The starting design is a nanobody that sits against the strands and a neighboring helix of bolA-like protein 3 from Eremoneura. Structures and outcomes alike are computed, so every change in binding is a prediction rather than a measurement.

Target: MSRLFSFLKNSKKFLVVPRLFAQTNGSEVSESNLVSILKNKFPKANVVEVEDISGGCGAMFKIFVETSEFEGNTVIKQHKMITEALKDQIKDMHGLTIQTSIPKVK

Starting nanobody, numbered sequentially rather than by an antibody scheme: QVQLQESGGGLEQAGDSLRLSCAASGLTSSTYRMGWFRQAPGKEREFVAYINGKTGNIYYTNSVKGRFTISRDNAKNTVYLQMNSLKPEDTAVYYCARVSRGVLIKPAEDYDYWGQGTQVTVSS

Co-folded model of the target and the binder:
Amino acid sequence: MSRLFSFLKNSKKFLVVPRLFAQTNGSEVSESNLVSILKNKFPKANVVEVEDISGGCGAMFKIFVETSEFEGNTVIKQHKMITEALKDQIKDMHGLTIQTSIPKVK
Amino acid sequence: QVQLQESGGGLEQAGDSLRLSCAASGLTSSTYRMGWFRQAPGKEREFVAYINGKTGNIYYTNSVKGRFTISRDNAKNTVYLQMNSLKPEDTAVYYCARVSRGVLIKPAEDYDYWGQGTQVTVSS
Repeated sequence: MSRLFSFLKNSKKFLVVPRLFAQTNGSEVSESNLVSILKNKFPKANVVEVEDISGGCGAMFKIFVETSEFEGNTVIKQHKMITEALKDQIKDMHGLTIQTSIPKVK
Repeated sequence: QVQLQESGGGLEQAGDSLRLSCAASGLTSSTYRMGWFRQAPGKEREFVAYINGKTGNIYYTNSVKGRFTISRDNAKNTVYLQMNSLKPEDTAVYYCARVSRGVLIKPAEDYDYWGQGTQVTVSS
């Protein structure tokens, strides 16, 4: 570990950059990762869609979930169900917009 | 600028199959979120199918589930709609479209680029 970092220290500040993404094993926040988590949380969902609105940097997202699993819950509760499912990923986000819907029976 | 061109429409008998293609051209990498809509005479344009080529998300309107399949060839920047077990009710002009921004996917208003449309006619 330390010897690998010694060789990577030629810039001396290789880990000072707060947005250093290289070679970390941390959770990558991406559209695909968030969709997977939300589909596991909401297996009955009609729609789970996520858009990275930060140009692919993983900093800002829009999320839409339409599921019958929201029935009987206020909009605030529905959003909380999503943010609780994403609690570890939200730590790495700068912004998040959530929309929710309950499917109409047709 | 993104340009979308549908092809493959035609006259079919009920129960037949037809495959539509939507070729996307332009300099943008944002053509991975694509949908198919259709518009029958005297009706509003309605959502048919959606694909997100990056995440693999696919959604259909209920009336086509199990009969239609959307797919994407990323190398050709082309989206397909395989339509099996066609019904006269599937008669419409079919449009492909791109979502630029937004996550709702079903409202036509979320789509900013549209093709010219291709006619599909299904006789009984």

All three of the binder's CDR loops take part. Arg33 in CDR1 pairs with the target's Glu49 and Glu51, CDR2 runs from the helix to the strand residues Asn46 to Glu49, and CDR3 lays nonpolar side chains across the strands. Each mutant is made from the best design so far, the incumbent, and compared with it.

The first mutant combines R33E, Y59W and S100P. Besides the salt bridges of Arg33, this alters Tyr59, which rests on the target's Asn46 and Val47 and hydrogen-bonds to its Val48 backbone, and Ser100, which grazes the target's Glu51. It is predicted to bind far worse and cannot be placed reliably. A glutamate facing two glutamates probably repels them, though the other mutations may contribute.

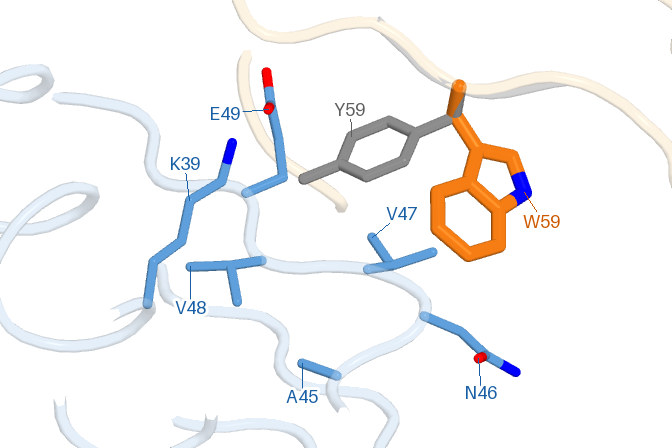
Y59W beside the target's Lys39 and Ala45 to Glu49, with the old side chain gray, the new one orange and target residues blue. Dashes in these pictures mark polar contacts in a single prediction; the text counts only contacts that most of the models share.

V99A and G102A both lie in CDR3, where Val99 makes no lasting contact and the Gly102 backbone hydrogen-bonds to the target's Glu51. Predicted binding is reduced, and the pose becomes uncertain. Glycine may permit a backbone shape that alanine resists, or Val99 may support the loop.

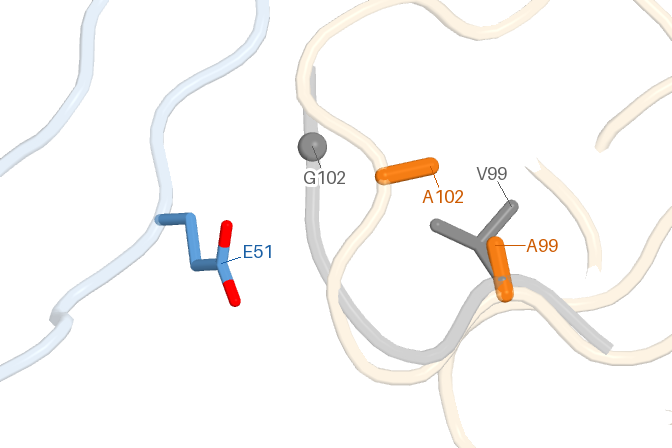
G102A and V99A with the target's Glu51.

T55V, N57S and I58T remodel CDR2. Thr55 touches the target's Glu31, Asn57 hydrogen-bonds to its Lys39, Glu49 and Val48 backbone, and Ile58 has no steady partner. The modelled interface improves, and this mutant becomes the incumbent. Val55 now reaches the target's Val35 as well as Glu31, Ser57 only brushes the target, and Thr58 remains uninvolved. Nonpolar contact with the helix may outweigh the lost hydrogen bonds, but no mutation can be credited alone.

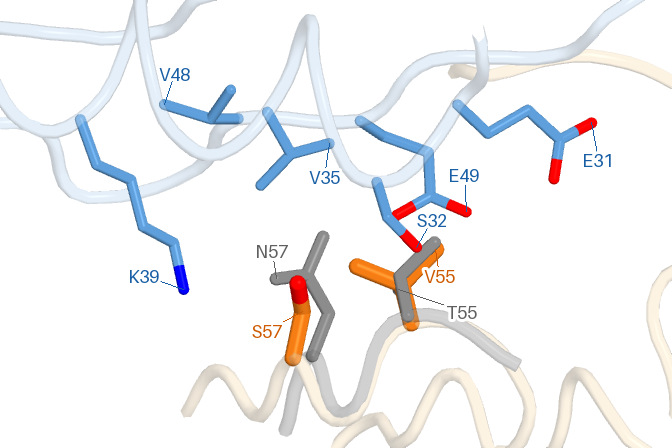
N57S and T55V with the target's Glu31, Ser32, Val35, Lys39, Val48 and Glu49.

Next come S57G, Y59F and V103L. Ser57 lies lightly against the target's Val35, Lys39 and Val48, Tyr59 retains its backbone hydrogen bond, and Val103 nestles among the target's Glu49, Val50, Glu51, Lys62 and Phe64. The mutant is a much poorer predicted binder, with no dependable pose. Phenylalanine lacks the hydroxyl that presumably makes the hydrogen bond, and leucine may crowd the niche that valine fills.

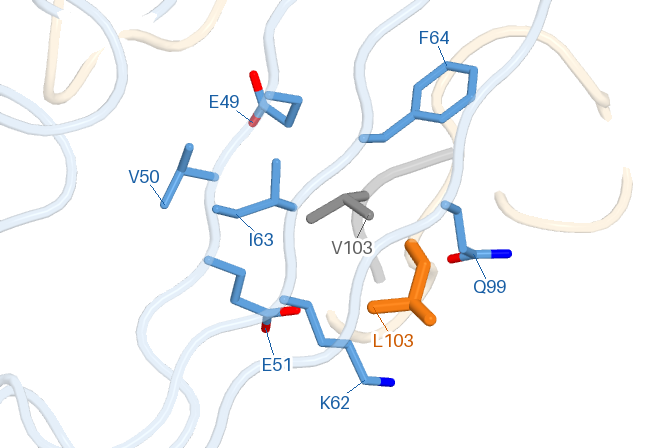
V103L among the target's Glu49 to Glu51, Lys62 to Phe64, and Gln99.

L104G removes a CDR3 side chain that lies against the target's Phe64 and Gln99. Predicted binding is sharply reduced, and no trustworthy complex emerges. Here the loss belongs to one mutation, which probably uncovers the phenylalanine ring and loosens the loop.

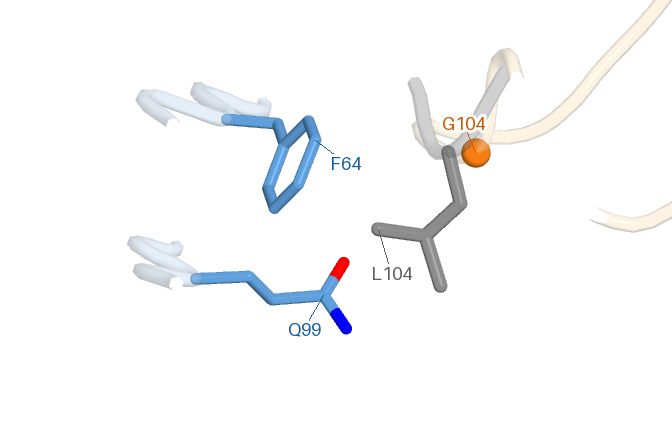
L104G with the target's Phe64 and Gln99.

P107V replaces a CDR3 proline that has no persistent contact with the target. It is predicted to bind better and is carried forward. Valine finds no partner either, so contacts do not explain the gain. Releasing proline's backbone constraint may let the loop settle more favorably.

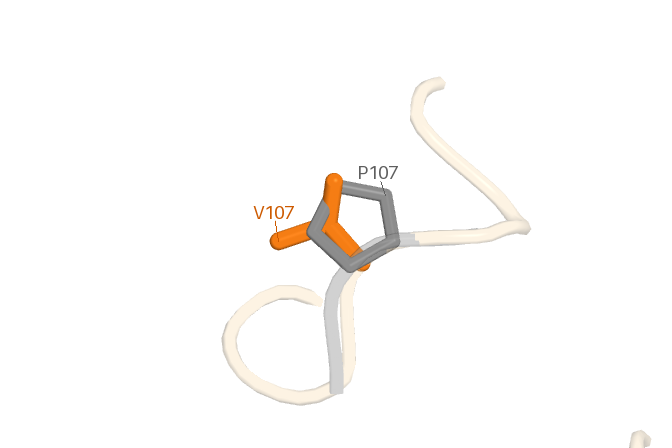
P107V, with no target residue close enough to be drawn.

Y32S and D110N change a CDR1 tyrosine that skims the target's Glu31 and a CDR3 aspartate that stays out of the interface. The mutant is expected to be a stronger binder and becomes the incumbent. Neither new residue holds the target, but the binder's Lys54 gains a salt bridge to Glu31 and its framework Lys65 a hydrogen bond to Asn46. The benefit seems indirect, perhaps from a small shift in seating or from shedding negative charge opposite an acidic surface.

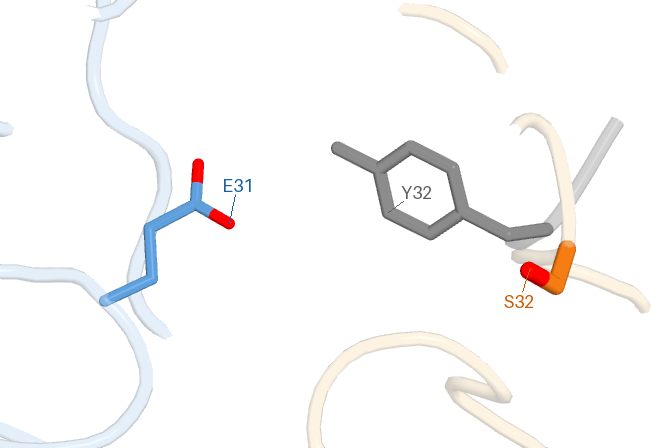
Y32S with the target's Glu31.

Y50N, V55N and Y59F all fall in CDR2. Tyr50 leans on and hydrogen-bonds to the target's Glu49, Val55 now meets its Ser32 and Val35, and Tyr59 hydrogen-bonds to its Val48 backbone. The modelled interface deteriorates severely, leaving the pose in doubt. The mutant gives up both tyrosine hydroxyls and puts a polar amide by the target's Val35, any of which could be costly.

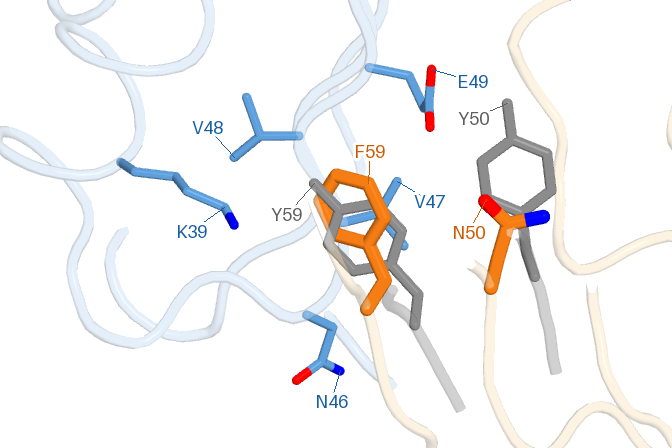
Y59F and Y50N with the target's Lys39 and Asn46 to Glu49.

Y50F, V103T and I105P alter three neighbors of the target's Glu49: Tyr50 hydrogen-bonds to it, Val103 sits alongside, and Ile105 covers both it and Val47. The mutant is predicted to bind much worse and has no reliable placement. Likely causes include the missing hydroxyl at 50, a new one in the snug site at 103, and a proline that may bend CDR3.

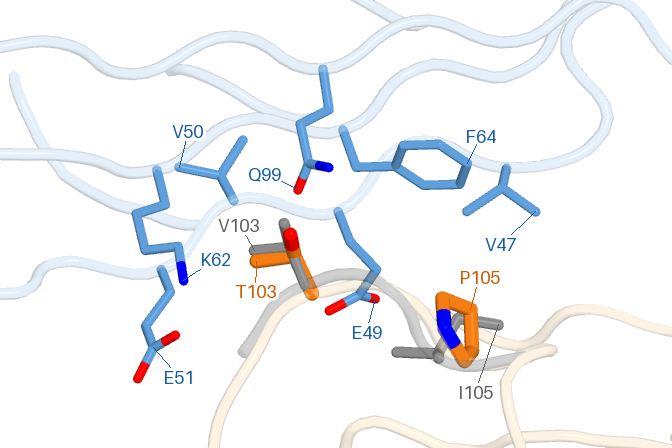
V103T and I105P with the target's Val47, Glu49 to Glu51, Lys62, Phe64 and Gln99.

Y50H, S57Y and L104H introduce new rings. They replace the tyrosine holding the target's Glu49, the serine that by now hydrogen-bonds to its Lys39, and the leucine on its Phe64 and Gln99. Predicted binding is greatly reduced. His50 hardly reaches Glu49, and His104 keeps Phe64 but loses Gln99. Tyr57 lies against Val35 and Lys39, apparently displacing the binder's Val55 from the former. Although the binder's Val103 picks up Ile63, the added packing seems a poor exchange for the lost hydrogen bonds.

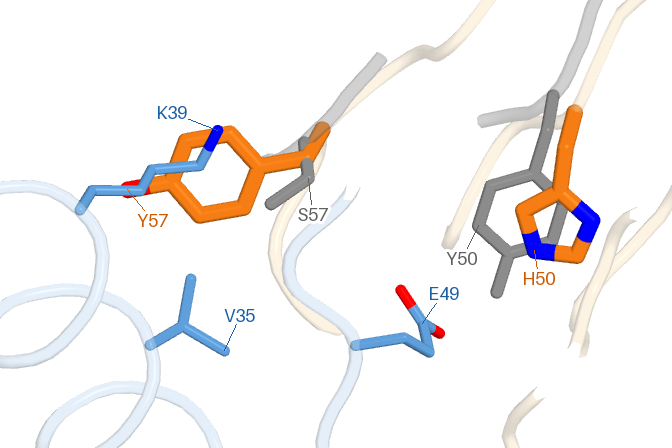
S57Y and Y50H with the target's Val35, Lys39 and Glu49.

L104F and E109R enlarge the residue on the target's Phe64 and Gln99 and reverse a CDR3 charge that has no regular partner. The mutant is expected to be a weaker binder. Phe104 keeps both neighbors and Arg109 finds none, while the binder's Ser57 loses its hydrogen bond to Lys39. Either mutation might nudge the binder out of position, but the local contacts offer no clear explanation.

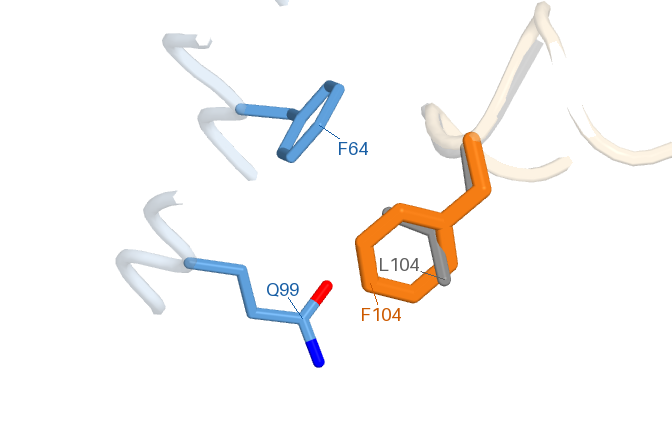
L104F with the target's Phe64 and Gln99.

G102A returns with V103I, enlarging both the glycine bonded to the target's Glu51 and the valine in the adjoining niche. The modelled interface deteriorates markedly. Ala102 loses the backbone hydrogen bond, Ile103 trades the target's Val50 for Ile63, and the binder's Ser57 again lets go of Lys39. This stretch of CDR3 appears to fit too closely for extra bulk.

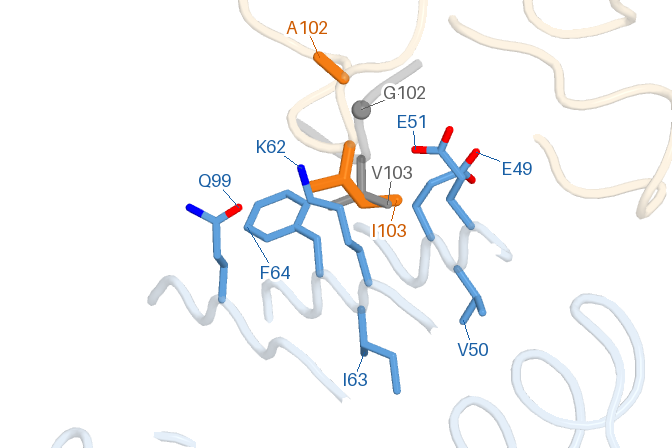
V103I and G102A with the target's Glu49 to Glu51, Lys62 to Phe64, and Gln99.

N52Y exchanges a small CDR2 amide, hydrogen-bonded to the target's Glu49, for a phenol. The mutant is a far poorer predicted binder, and its position cannot be established. Tyrosine can also donate a hydrogen bond, but it is probably too long to do so from here.

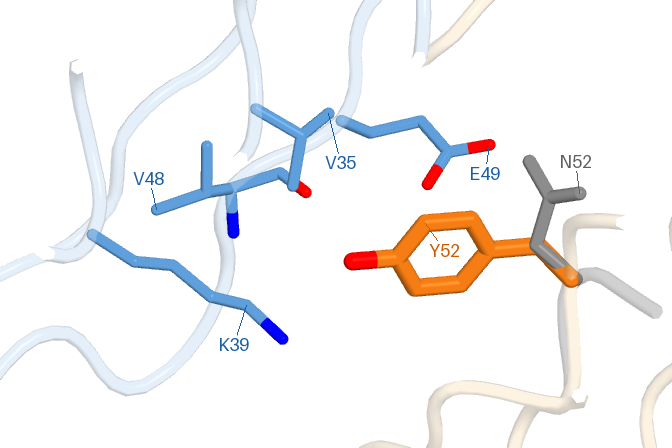
N52Y with the target's Val35, Lys39, Val48 and Glu49.

R33L and Y50R remove the arginine salt-bridged to the target's Glu49 and install one in place of the tyrosine bonded to the same residue. Predicted binding falls steeply, with no convincing pose. Net charge is preserved, which suggests that the placement of the charge, or the tyrosine itself, matters.

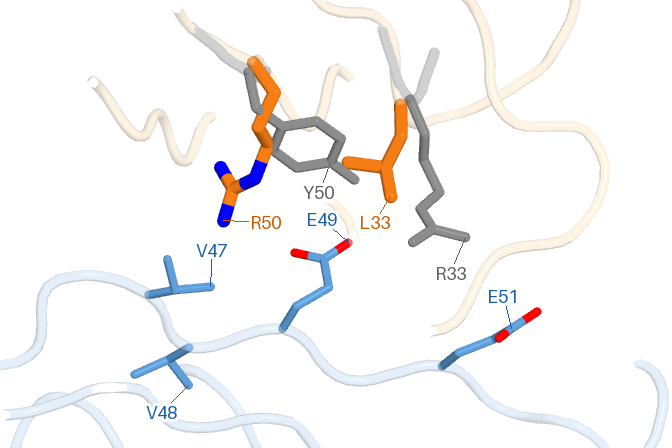
Y50R and R33L with the target's Val47, Val48, Glu49 and Glu51.

Y50I, G102S and I105V change the residues that hydrogen-bond to the target's Glu49, hold its Glu51 through the backbone, and cover its Val47. The mutant is expected to be a much weaker binder, and its pose is unresolved. Isoleucine cannot replace the tyrosine's hydrogen bond, serine may strain the loop, and valine offers less cover, but their effects cannot be separated.

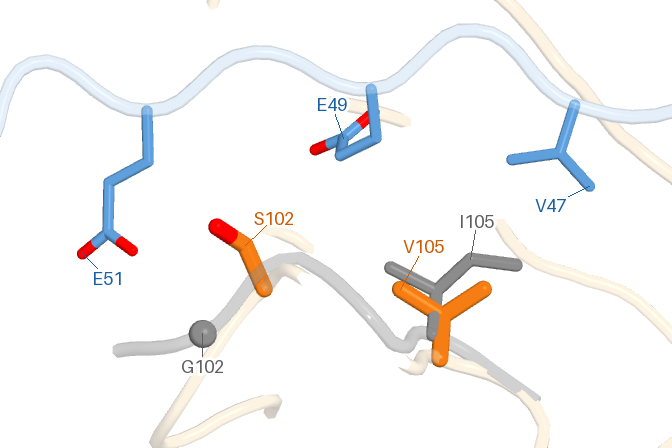
G102S and I105V with the target's Val47, Glu49 and Glu51.

R33F puts an aromatic ring in place of the CDR1 arginine paired with the target's Glu49. It is predicted to bind far worse, without a credible pose. This lone mutation shows that the position matters in the model, most likely because the carboxylate needs a positive partner.

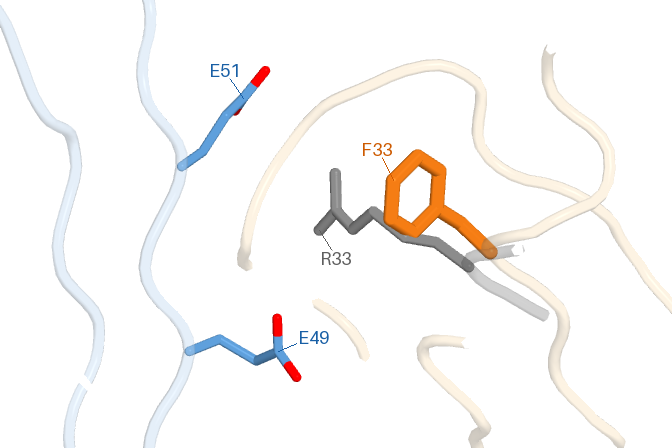
R33F with the target's Glu49 and Glu51.

The best design overall carries Y32S, T55V, N57S, I58T, P107V and D110N. It is predicted to bind far better than the start, and its confidently modelled interface also includes a salt bridge from the binder's Lys106 to the target's Glu66.

Final nanobody: QVQLQESGGGLEQAGDSLRLSCAASGLTSSTSRMGWFRQAPGKEREFVAYINGKVGSTYYTNSVKGRFTISRDNAKNTVYLQMNSLKPEDTAVYYCARVSRGVLIKVAENYDYWGQGTQVTVSS

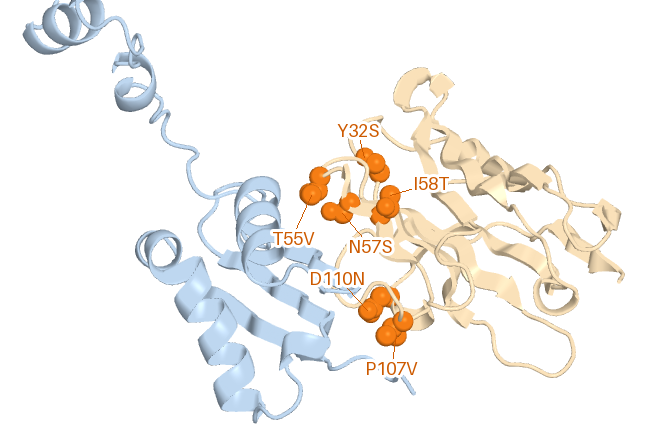
The final complex, with the target pale blue, the binder pale orange and side chains that differ from the start as orange spheres.

The predictions favor a binder that surrounds the target's Glu49 with a positive charge from Arg33 and well-placed hydrogen bonds from Tyr50 and Asn52. Along the strands, they favor Tyr59 at the target's Val48 backbone, Gly102 at its Glu51, and aliphatic Val103, Leu104 and Ile105 over the surface around its Val47 and Phe64. The evidence is most direct for binder positions 33, 52 and 104, each of which was mutated alone.

Against the helix, compact Val55 and Ser57 suit the target's Val35 and Lys39, while the binder's lysines add polar links around the rim. The predicted gains come from this edge and from residues with little or no target contact, such as position 107. The changes to avoid are removing the charge at 33, replacing the donors around Glu49, stripping the side chain from 104, and adding bulk at 102 and 103.